The target is creatinine amidohydrolase from Bacillota.

Target sequence: MTENKMNNQIEYMKRPEVEAAFEKYNTVILPIGATEQHGPHMPYGTDTYLAHEMSVRLAKKIKSLILPAMPFGYSWVWRDIPGSVVISVEHVKGIVKDIAHSMARNGMEKMIIINGHGANDSALKYAVRELSDEINMEIYYFTYPGLKEASKHSESEKWHGMVHACELETSWLLTVYPELCDMDKAVKEYPNDREAVKYHNSSLPMGALSNSGVFGDATKATKEKGEVMMEELVNYMFDILEGK

Starting minibinder sequence: MDFEELSDEELEVLFEEIIDMADNGELTDYFDDSDFEQLILVISDYIEENGVNDEGDIAIGILEMHLI

Predicted starting complex, target first:
Amino acid sequence: MTENKMNNQIEYMKRPEVEAAFEKYNTVILPIGATEQHGPHMPYGTDTYLAHEMSVRLAKKIKSLILPAMPFGYSWVWRDIPGSVVISVEHVKGIVKDIAHSMARNGMEKMIIINGHGANDSALKYAVRELSDEINMEIYYFTYPGLKEASKHSESEKWHGMVHACELETSWLLTVYPELCDMDKAVKEYPNDREAVKYHNSSLPMGALSNSGVFGDATKATKEKGEVMMEELVNYMFDILEGK
Amino acid sequence: MDFEELSDEELEVLFEEIIDMADNGELTDYFDDSDFEQLILVISDYIEENGVNDEGDIAIGILEMHLI
Repeated sequence: MTENKMNNQIEYMKRPEVEAAFEKYNTVILPIGATEQHGPHMPYGTDTYLAHEMSVRLAKKIKSLILPAMPFGYSWVWRDIPGSVVISVEHVKGIVKDIAHSMARNGMEKMIIINGHGANDSALKYAVRELSDEINMEIYYFTYPGLKEASKHSESEKWHGMVHACELETSWLLTVYPELCDMDKAVKEYPNDREAVKYHNSSLPMGALSNSGVFGDATKATKEKGEVMMEELVNYMFDILEGK
Repeated sequence: MDFEELSDEELEVLFEEIIDMADNGELTDYFDDSDFEQLILVISDYIEENGVNDEGDIAIGILEMHLI
């Protein structure tokens, strides 16, 4: 057995390495993201890159393998924006369940799903609940846990740096792929909350309320804040997994 | 639940509870999308009437981020 490359990311391993790893590891992480617009300054892969980075950092604290990230999710609110890919809730649930069955079949005892896209959460919740009736595996799922601490670093006027293509997401991506961020194009946009609610109650996609595709203030993002906030999210997941 | 009938003091407690529920992965165990929509309106009205409230502002961000 050799560990001379990426020592826990399955997509970089050859069969003998994976076979040996399945004898040594009982835990696997599934990162899941989306392909959707993230304003004029960040790439469509943002959610996927963030989920994967959180997975890599968490795996430094726990003994775990990492699956290839799932790069498509339930991006319904952005369906009219070119390049956004909408996987139905039913299919996100189904794919996650198939992955979990594949891992359990070959001896994994625990699966940790790290989700970079908020709208995936309901599909993950119900996938995990259905899996509890189907396989004997301990499953966790996380959608940006620990935002209370992370949001304390925000300099945004509203929403403590949250929502979409925002201060928090932009700051996080600057820690992972600063070269993919075009900060000269970052903007501030706060679509009206009351109009957003009307879209939530209808078949109209809320994304249409934002001209730039930003919900928040991306101009406040920094790499330095992103590093601190990313570590706080990872520590929060670690604490939950350790039973704290 | 009828969130519009909560007092300002009850809402302020709820802001902290929303944040804690989200951090613990429990938010959708207590609230569905319709609850999120009502909460966003009620909290927005609270902030318009009472001025900036950090916990209320965080709660709105969490609820919206969860829906998008």

Every structure here, and every verdict on whether binding rises, falls or holds, comes from computation rather than measurement.

## Step 1: I58A

Problem: What happens when I58A shortens a side chain in the binder's fourth helix?

Solution: Predicted binding is about the same. I58 lies against target H160 and M162, while alanine reaches only H160. Nearby, binder D54 gains hydrogen bonds to H160 as D57 loses its bond to that side chain, so the changes may balance. The starting design remains the parent sequence.

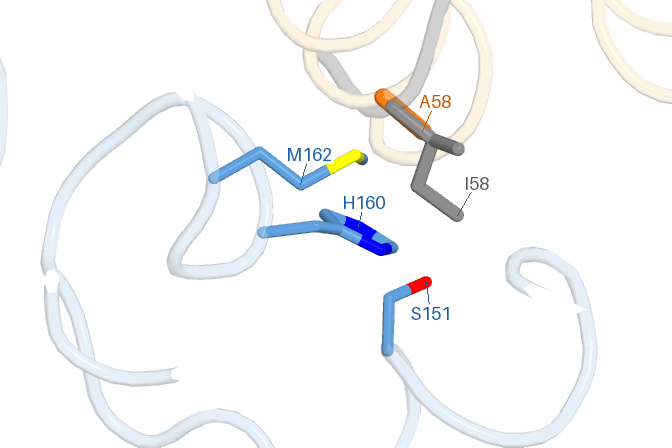
I58A near target S151, H160 and M162, with the old side chain gray, the new one orange and target residues blue. These views use one predicted model apiece and draw its polar contacts as dashes; the text goes by what most predictions agree on, which may be fewer bonds.

## Step 2: I60L

Problem: Does moving a side-chain branch with I60L, in the same helix, matter?

Solution: The mutation is predicted to be tolerated, without gain, and is not kept. Both isomers rest on target W159, which suggests that the ring accepts either shape.

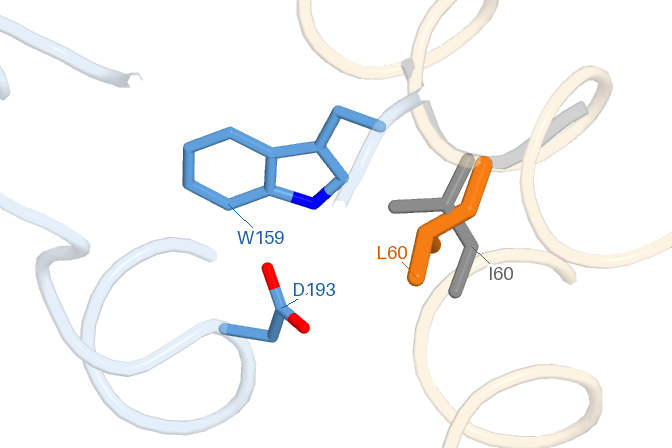
I60L beside target W159 and D193.

## Step 3: D23Q

Problem: How does the first helix respond to the longer, neutral side chain of D23Q?

Solution: The modelled interaction hardly changes. Glutamine gives up aspartate's hydrogen bonds to the backbone of target G146 and L147, but still touches G146 and Y236 and keeps the main-chain bond to Y236. The lost bonds seem dispensable here. The parent sequence keeps D23.

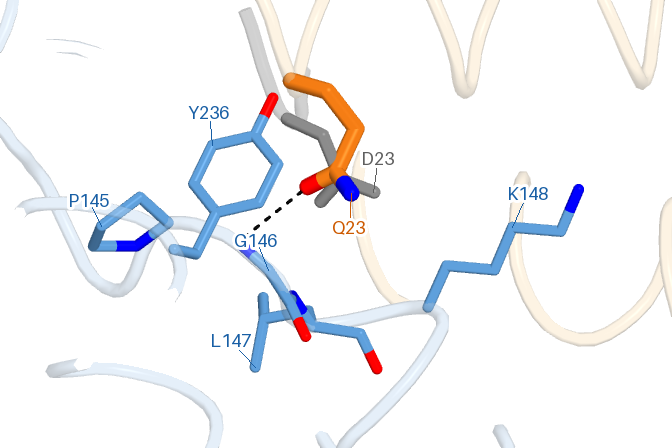
D23Q with target P145, G146, L147, K148 and Y236.

## Step 4: T28D

Problem: What does a negative charge do in the second helix, through T28D?

Solution: Predicted binding holds level, and T28 stays. Both residues hydrogen-bond to target K125 through their backbone. Aspartate adds contact with that lysine but sits near the negative target D121, so attraction and repulsion may cancel.

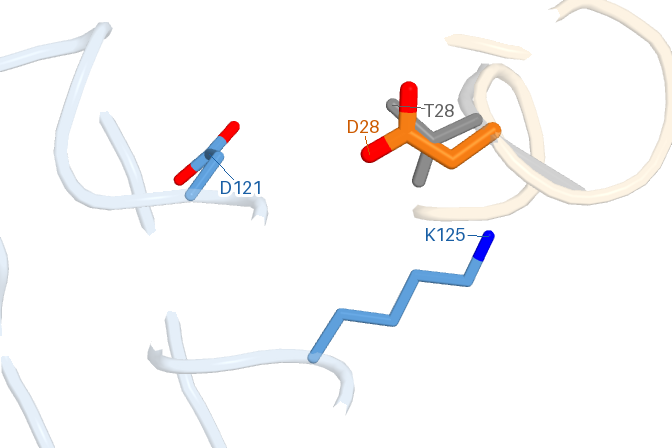
T28D with target D121 and K125.

## Step 5: E37Y/I60H

Problem: What follows from E37Y/I60H, which places rings in the third and fourth helices?

Solution: This variant is predicted to bind more tightly and becomes the parent sequence. Position 37 trades hydrogen bonds with target N201 for contact with A196 and M206, while staying against H200. Binder H60 still lies on target W159 and adds a hydrogen bond to D193, which isoleucine's side chain cannot make. Either mutation could account for the gain.

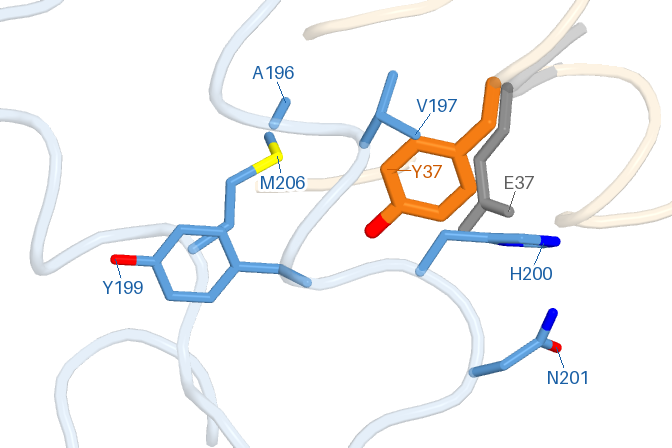
E37Y among target A196, V197, Y199, H200, N201 and M206.

## Step 6: Y37I

Problem: What if Y37I replaces the new tyrosine with a smaller hydrocarbon?

Solution: Predicted binding barely moves, so Y37 stays. Isoleucine touches only target H200, losing A196 and M206, though binder L67 now meets M206. An aromatic ring appears unnecessary at position 37.

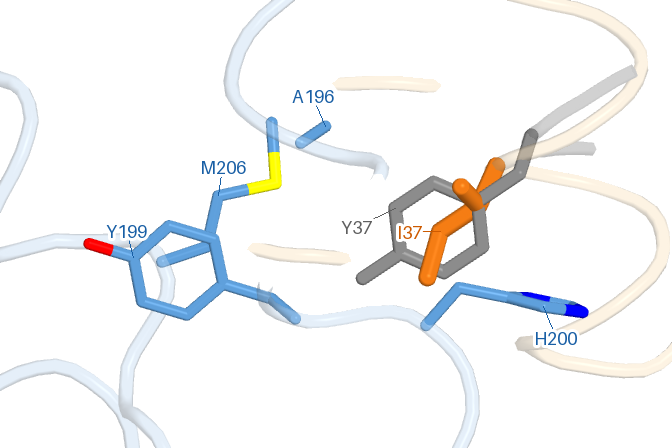
Y37I near target A196, Y199, H200 and M206.

## Step 7: E48I/I58F

Problem: How does the binder fare with E48I/I58F, in its third and fourth helices?

Solution: It is a far poorer predicted binder and is dropped. No reliable bound arrangement emerges, so only the old contacts offer clues. Isoleucine cannot reproduce the salt bridge from E48 to target R194, and a rigid phenyl ring may fit badly where I58 meets target K148, H160 and M162. The two effects cannot be separated.

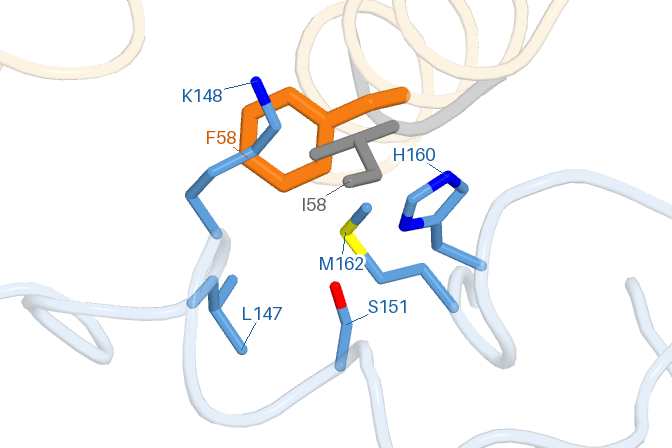
I58F with target L147, K148, S151, H160 and M162.

## Step 8: D54S

Problem: What comes of D54S, a small neutral residue early in the fourth helix?

Solution: The mutation is predicted to be tolerated, but no better, and D54 is retained. Aspartate rests against target H160, whereas serine hydrogen-bonds to it. A short polar side chain seems sufficient, with or without charge.

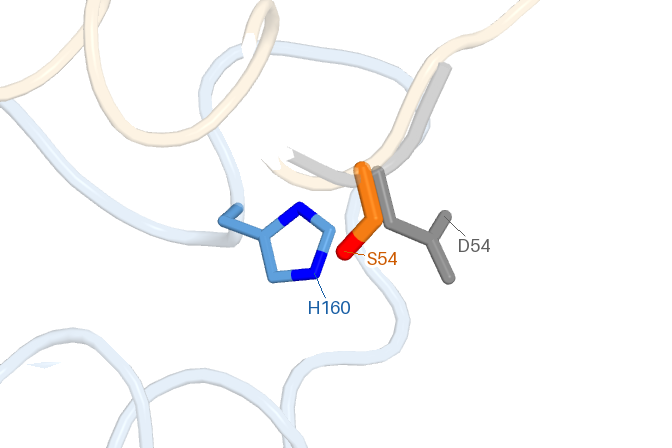
D54S beside target H160.

## Step 9: Y37E/I58M

Problem: What does Y37E/I58M do, restoring glutamate in the third helix and putting methionine in the fourth?

Solution: Predicted binding is stronger, and this becomes the parent sequence. E37 keeps only the contact with target H200, and M58 touches target K148 and H160 but leaves M162. Elsewhere, binder D23, D54 and H66 gain hydrogen bonds to target K148, H160 and A119 respectively, while H60 loses its bond to D193. Flexible methionine may let the helix settle differently, but neither mutation is tested alone.

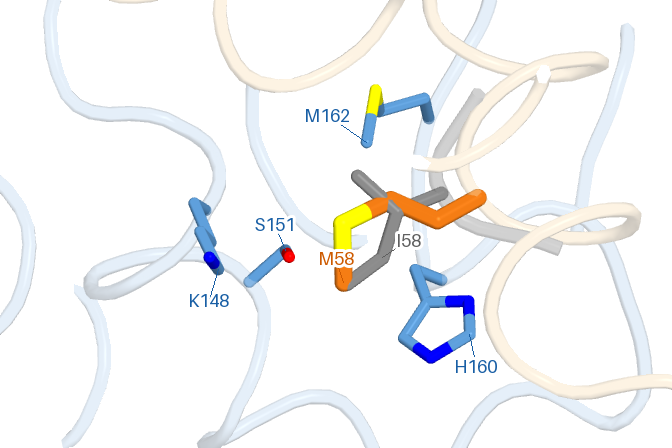
I58M with target K148, S151, H160 and M162.

## Step 10: D57F

Problem: What happens when D57F swaps a carboxylate for a phenyl ring in the fourth helix?

Solution: The modelled interaction gets much weaker, so D57 stays. Aspartate nestles against target K158, W159 and H160, hydrogen-bonding to the W159 backbone and to H160. Phenylalanine still touches K158 and W159 but loses H160 and the hydrogen bonds. This loop probably needs a compact hydrogen-bond acceptor.

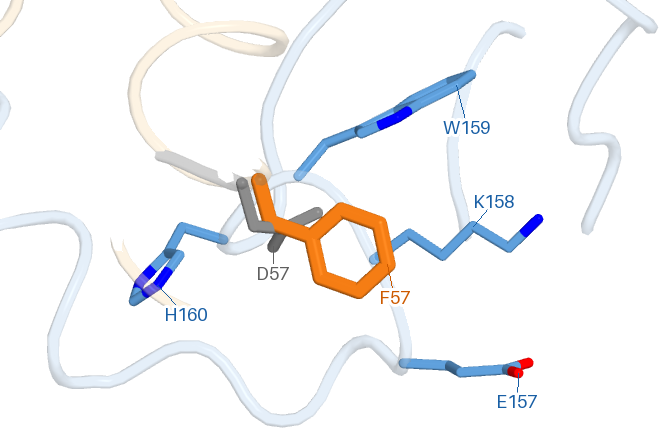
D57F against target E157, K158, W159 and H160.

## Step 11: M58E/H66F

Problem: How does M58E/H66F, with both mutations in the fourth helix, affect the design?

Solution: The pair is predicted to be severely damaging and is discarded. The variant cannot be placed on the target with confidence. Glutamate puts a charge where methionine lay against target K148 and H160, and phenylalanine cannot supply the hydrogen bond from H66 to target D121. Either change might be responsible.

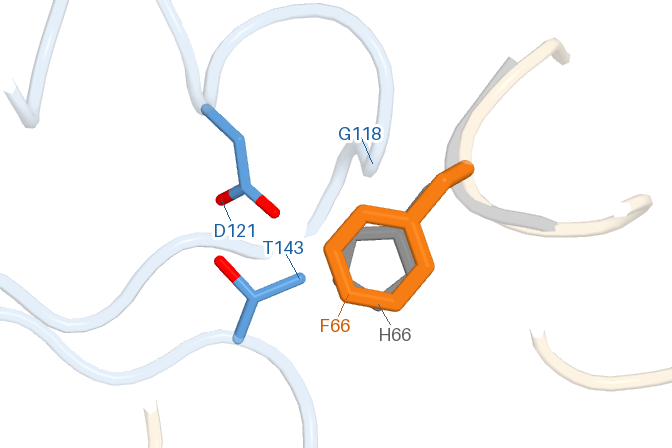
H66F near target G118, D121 and T143, with the variant laid onto the earlier design's pose.

## Step 12: T28I/D57F

Problem: What results when the second-helix mutation T28I accompanies D57F?

Solution: T28I/D57F is predicted to bind more weakly than the parent sequence, which stands. F57 again lacks aspartate's hydrogen bonds. I28 keeps its contacts with target K125 and also reaches D121 and Y141. The drop is smaller than with D57F alone, so that extra packing may partly compensate.

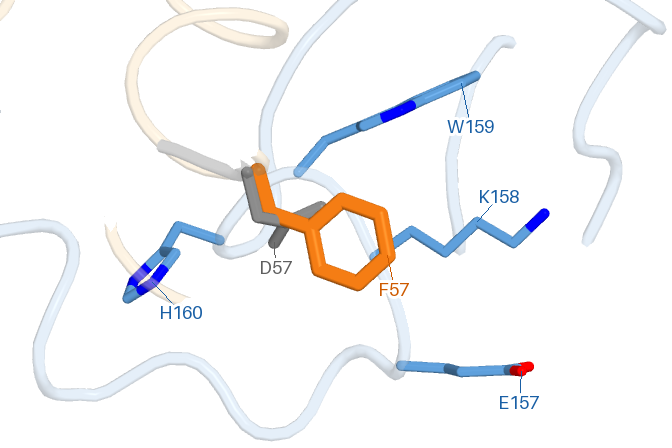
D57F, from the double mutant, with target E157, K158, W159 and H160.

## Step 13: D23Y/I68V

Problem: What is the effect of D23Y/I68V, which enlarges a first-helix residue and trims the binder's last one?

Solution: Predicted binding is weaker, and neither mutation is kept. Y23 touches target K148 and Y236 but loses the hydrogen bonds to the backbone of G146, L147 and K148. V68 holds target W78 and H164, but exchanges M206 and F215 for V77 and V163. Since D23Q shed similar bonds without cost, tyrosine's bulk or valine's shorter reach is the likelier cause.

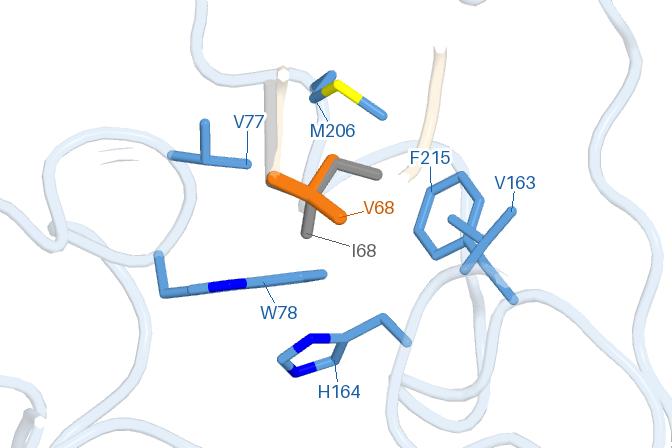
I68V among target V77, W78, V163, H164, M206 and F215.

## Step 14: D54T/I62Q

Problem: How does the fourth helix take the neutral polar residues of D54T/I62Q?

Solution: The variant is a poorer predicted binder and is set aside. T54 only grazes target H160, losing the hydrogen bond that both aspartate and serine can form. Q62 keeps target M162 and adds L147, but brings a polar amide to these greasy side chains. Binder H66 also loses its bond to target D121. Any of these could contribute.

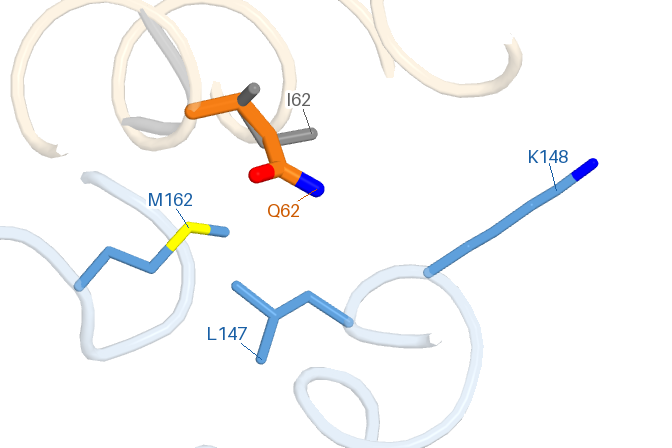
I62Q with target L147, K148 and M162.

## Step 15: D57M

Problem: What does a flexible, unbranched side chain do at position 57, through D57M?

Solution: Predicted binding is far weaker, and no dependable complex is obtained. Like phenylalanine, methionine is larger than aspartate and lacks the carboxylate that bonds to target W159 and H160. Flexibility apparently cannot make up for this, and D57 remains.

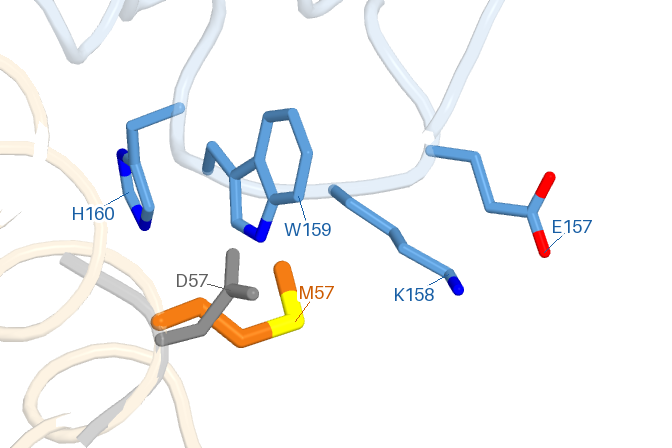
D57M near target E157, K158, W159 and H160.

## Step 16: E48Y/I68V

Problem: What happens when I68V is paired with a third-helix change, as E48Y/I68V?

Solution: The modelled interaction gets weaker, leaving the parent sequence unchanged. Y48 scarcely reaches target R194, and the salt bridge is gone. V68 touches target V163, H164 and M206 but loses W78 and F215. Both valine variants miss F215, hinting that isoleucine's length matters, although I68V is never tested alone.

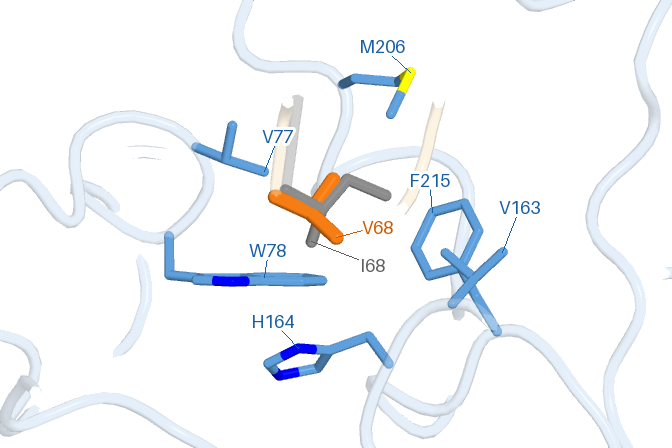
I68V, paired with E48Y, shown with target V77, W78, V163, H164, M206 and F215.

## Step 17: E64M

Problem: What follows when E64M removes a charge late in the fourth helix?

Solution: This variant is predicted to bind much more tightly and becomes the parent sequence. E64 touches target V163 but lies close to D193, another negative residue. Methionine keeps V163 and extends its contacts to W159, D193 and F215. It probably helps both by relieving repulsion and by filling a largely hydrophobic site. Binder H60 also regains its hydrogen bond to target D193.

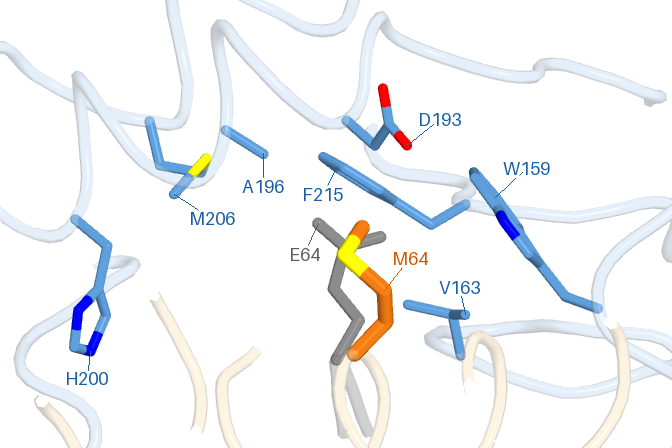
E64M among target W159, V163, D193, A196, H200, M206 and F215.

## Step 18: A22Q

Problem: What does the longer, polar side chain of A22Q do in the first helix?

Solution: The mutation is predicted to be advantageous and is kept. Alanine has no consistent contact with the target, whereas glutamine hydrogen-bonds to the backbone of target T143 and rests on L147. Binder M65 shifts from target Y144 and M162 to L147. Glutamine's reach and amide group seem to supply an extra anchor.

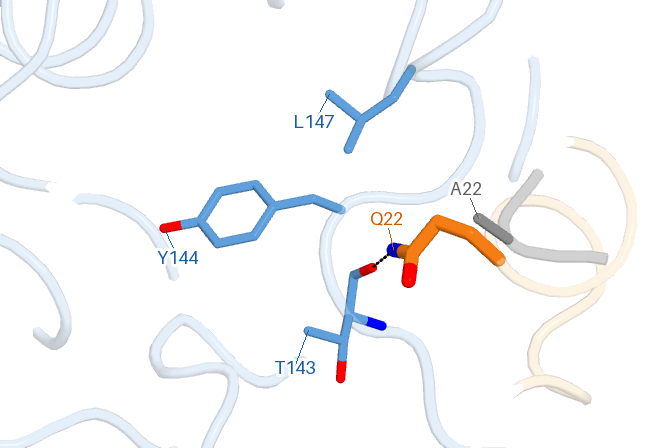
A22Q with target T143, Y144 and L147.

## What the target asks of a binder

The best design carries A22Q/I58M/I60H/E64M. It is a far better predicted binder than the start, and its interface is modelled with confidence.

Final sequence: MDFEELSDEELEVLFEEIIDMQDNGELTDYFDDSDFEQLILVISDYIEENGVNDEGDMAHGILMMHLI

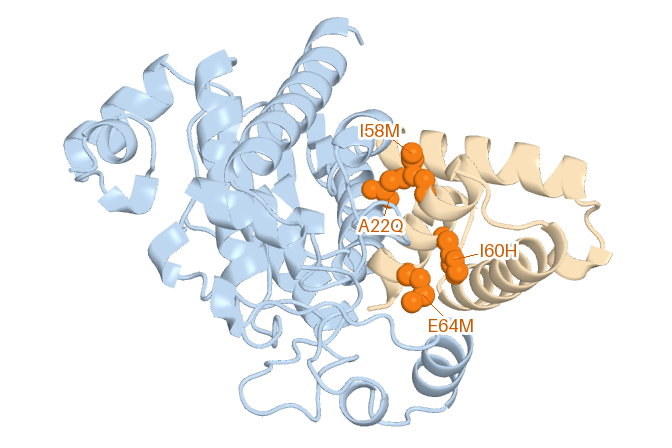
The final complex, with the target pale blue, the binder pale orange and side chains that differ from the start as orange spheres.

The predictions favor a fourth helix that pairs precise hydrogen bonding with hydrophobic packing. The clearest preferences are aspartate at binder position 57, bonded to the target's W159–H160 backbone, and methionine at 64, against target W159, V163 and F215. In the first helix, they favor glutamine at 22, reaching the backbone of target T143.

Evidence from paired mutations is less certain. It supports binder M58 near target K148 and H160, H60 beside W159 and D193, I62 on M162, and H66 by D121. It also supports keeping binder I68 against target W78 and F215, and the salt bridge from binder E48 to target R194. Binder positions 23, 28, 37 and 54 each accept at least one substitution with little predicted change.

The predictions argue most firmly against large hydrophobic residues at 57 and a negative charge at 64, next to target D193. More tentatively, they disfavor phenylalanine or glutamate at 58, tyrosine at 23, glutamine at 62, phenylalanine at 66, removing the charge at 48 and shortening the side chain at 68.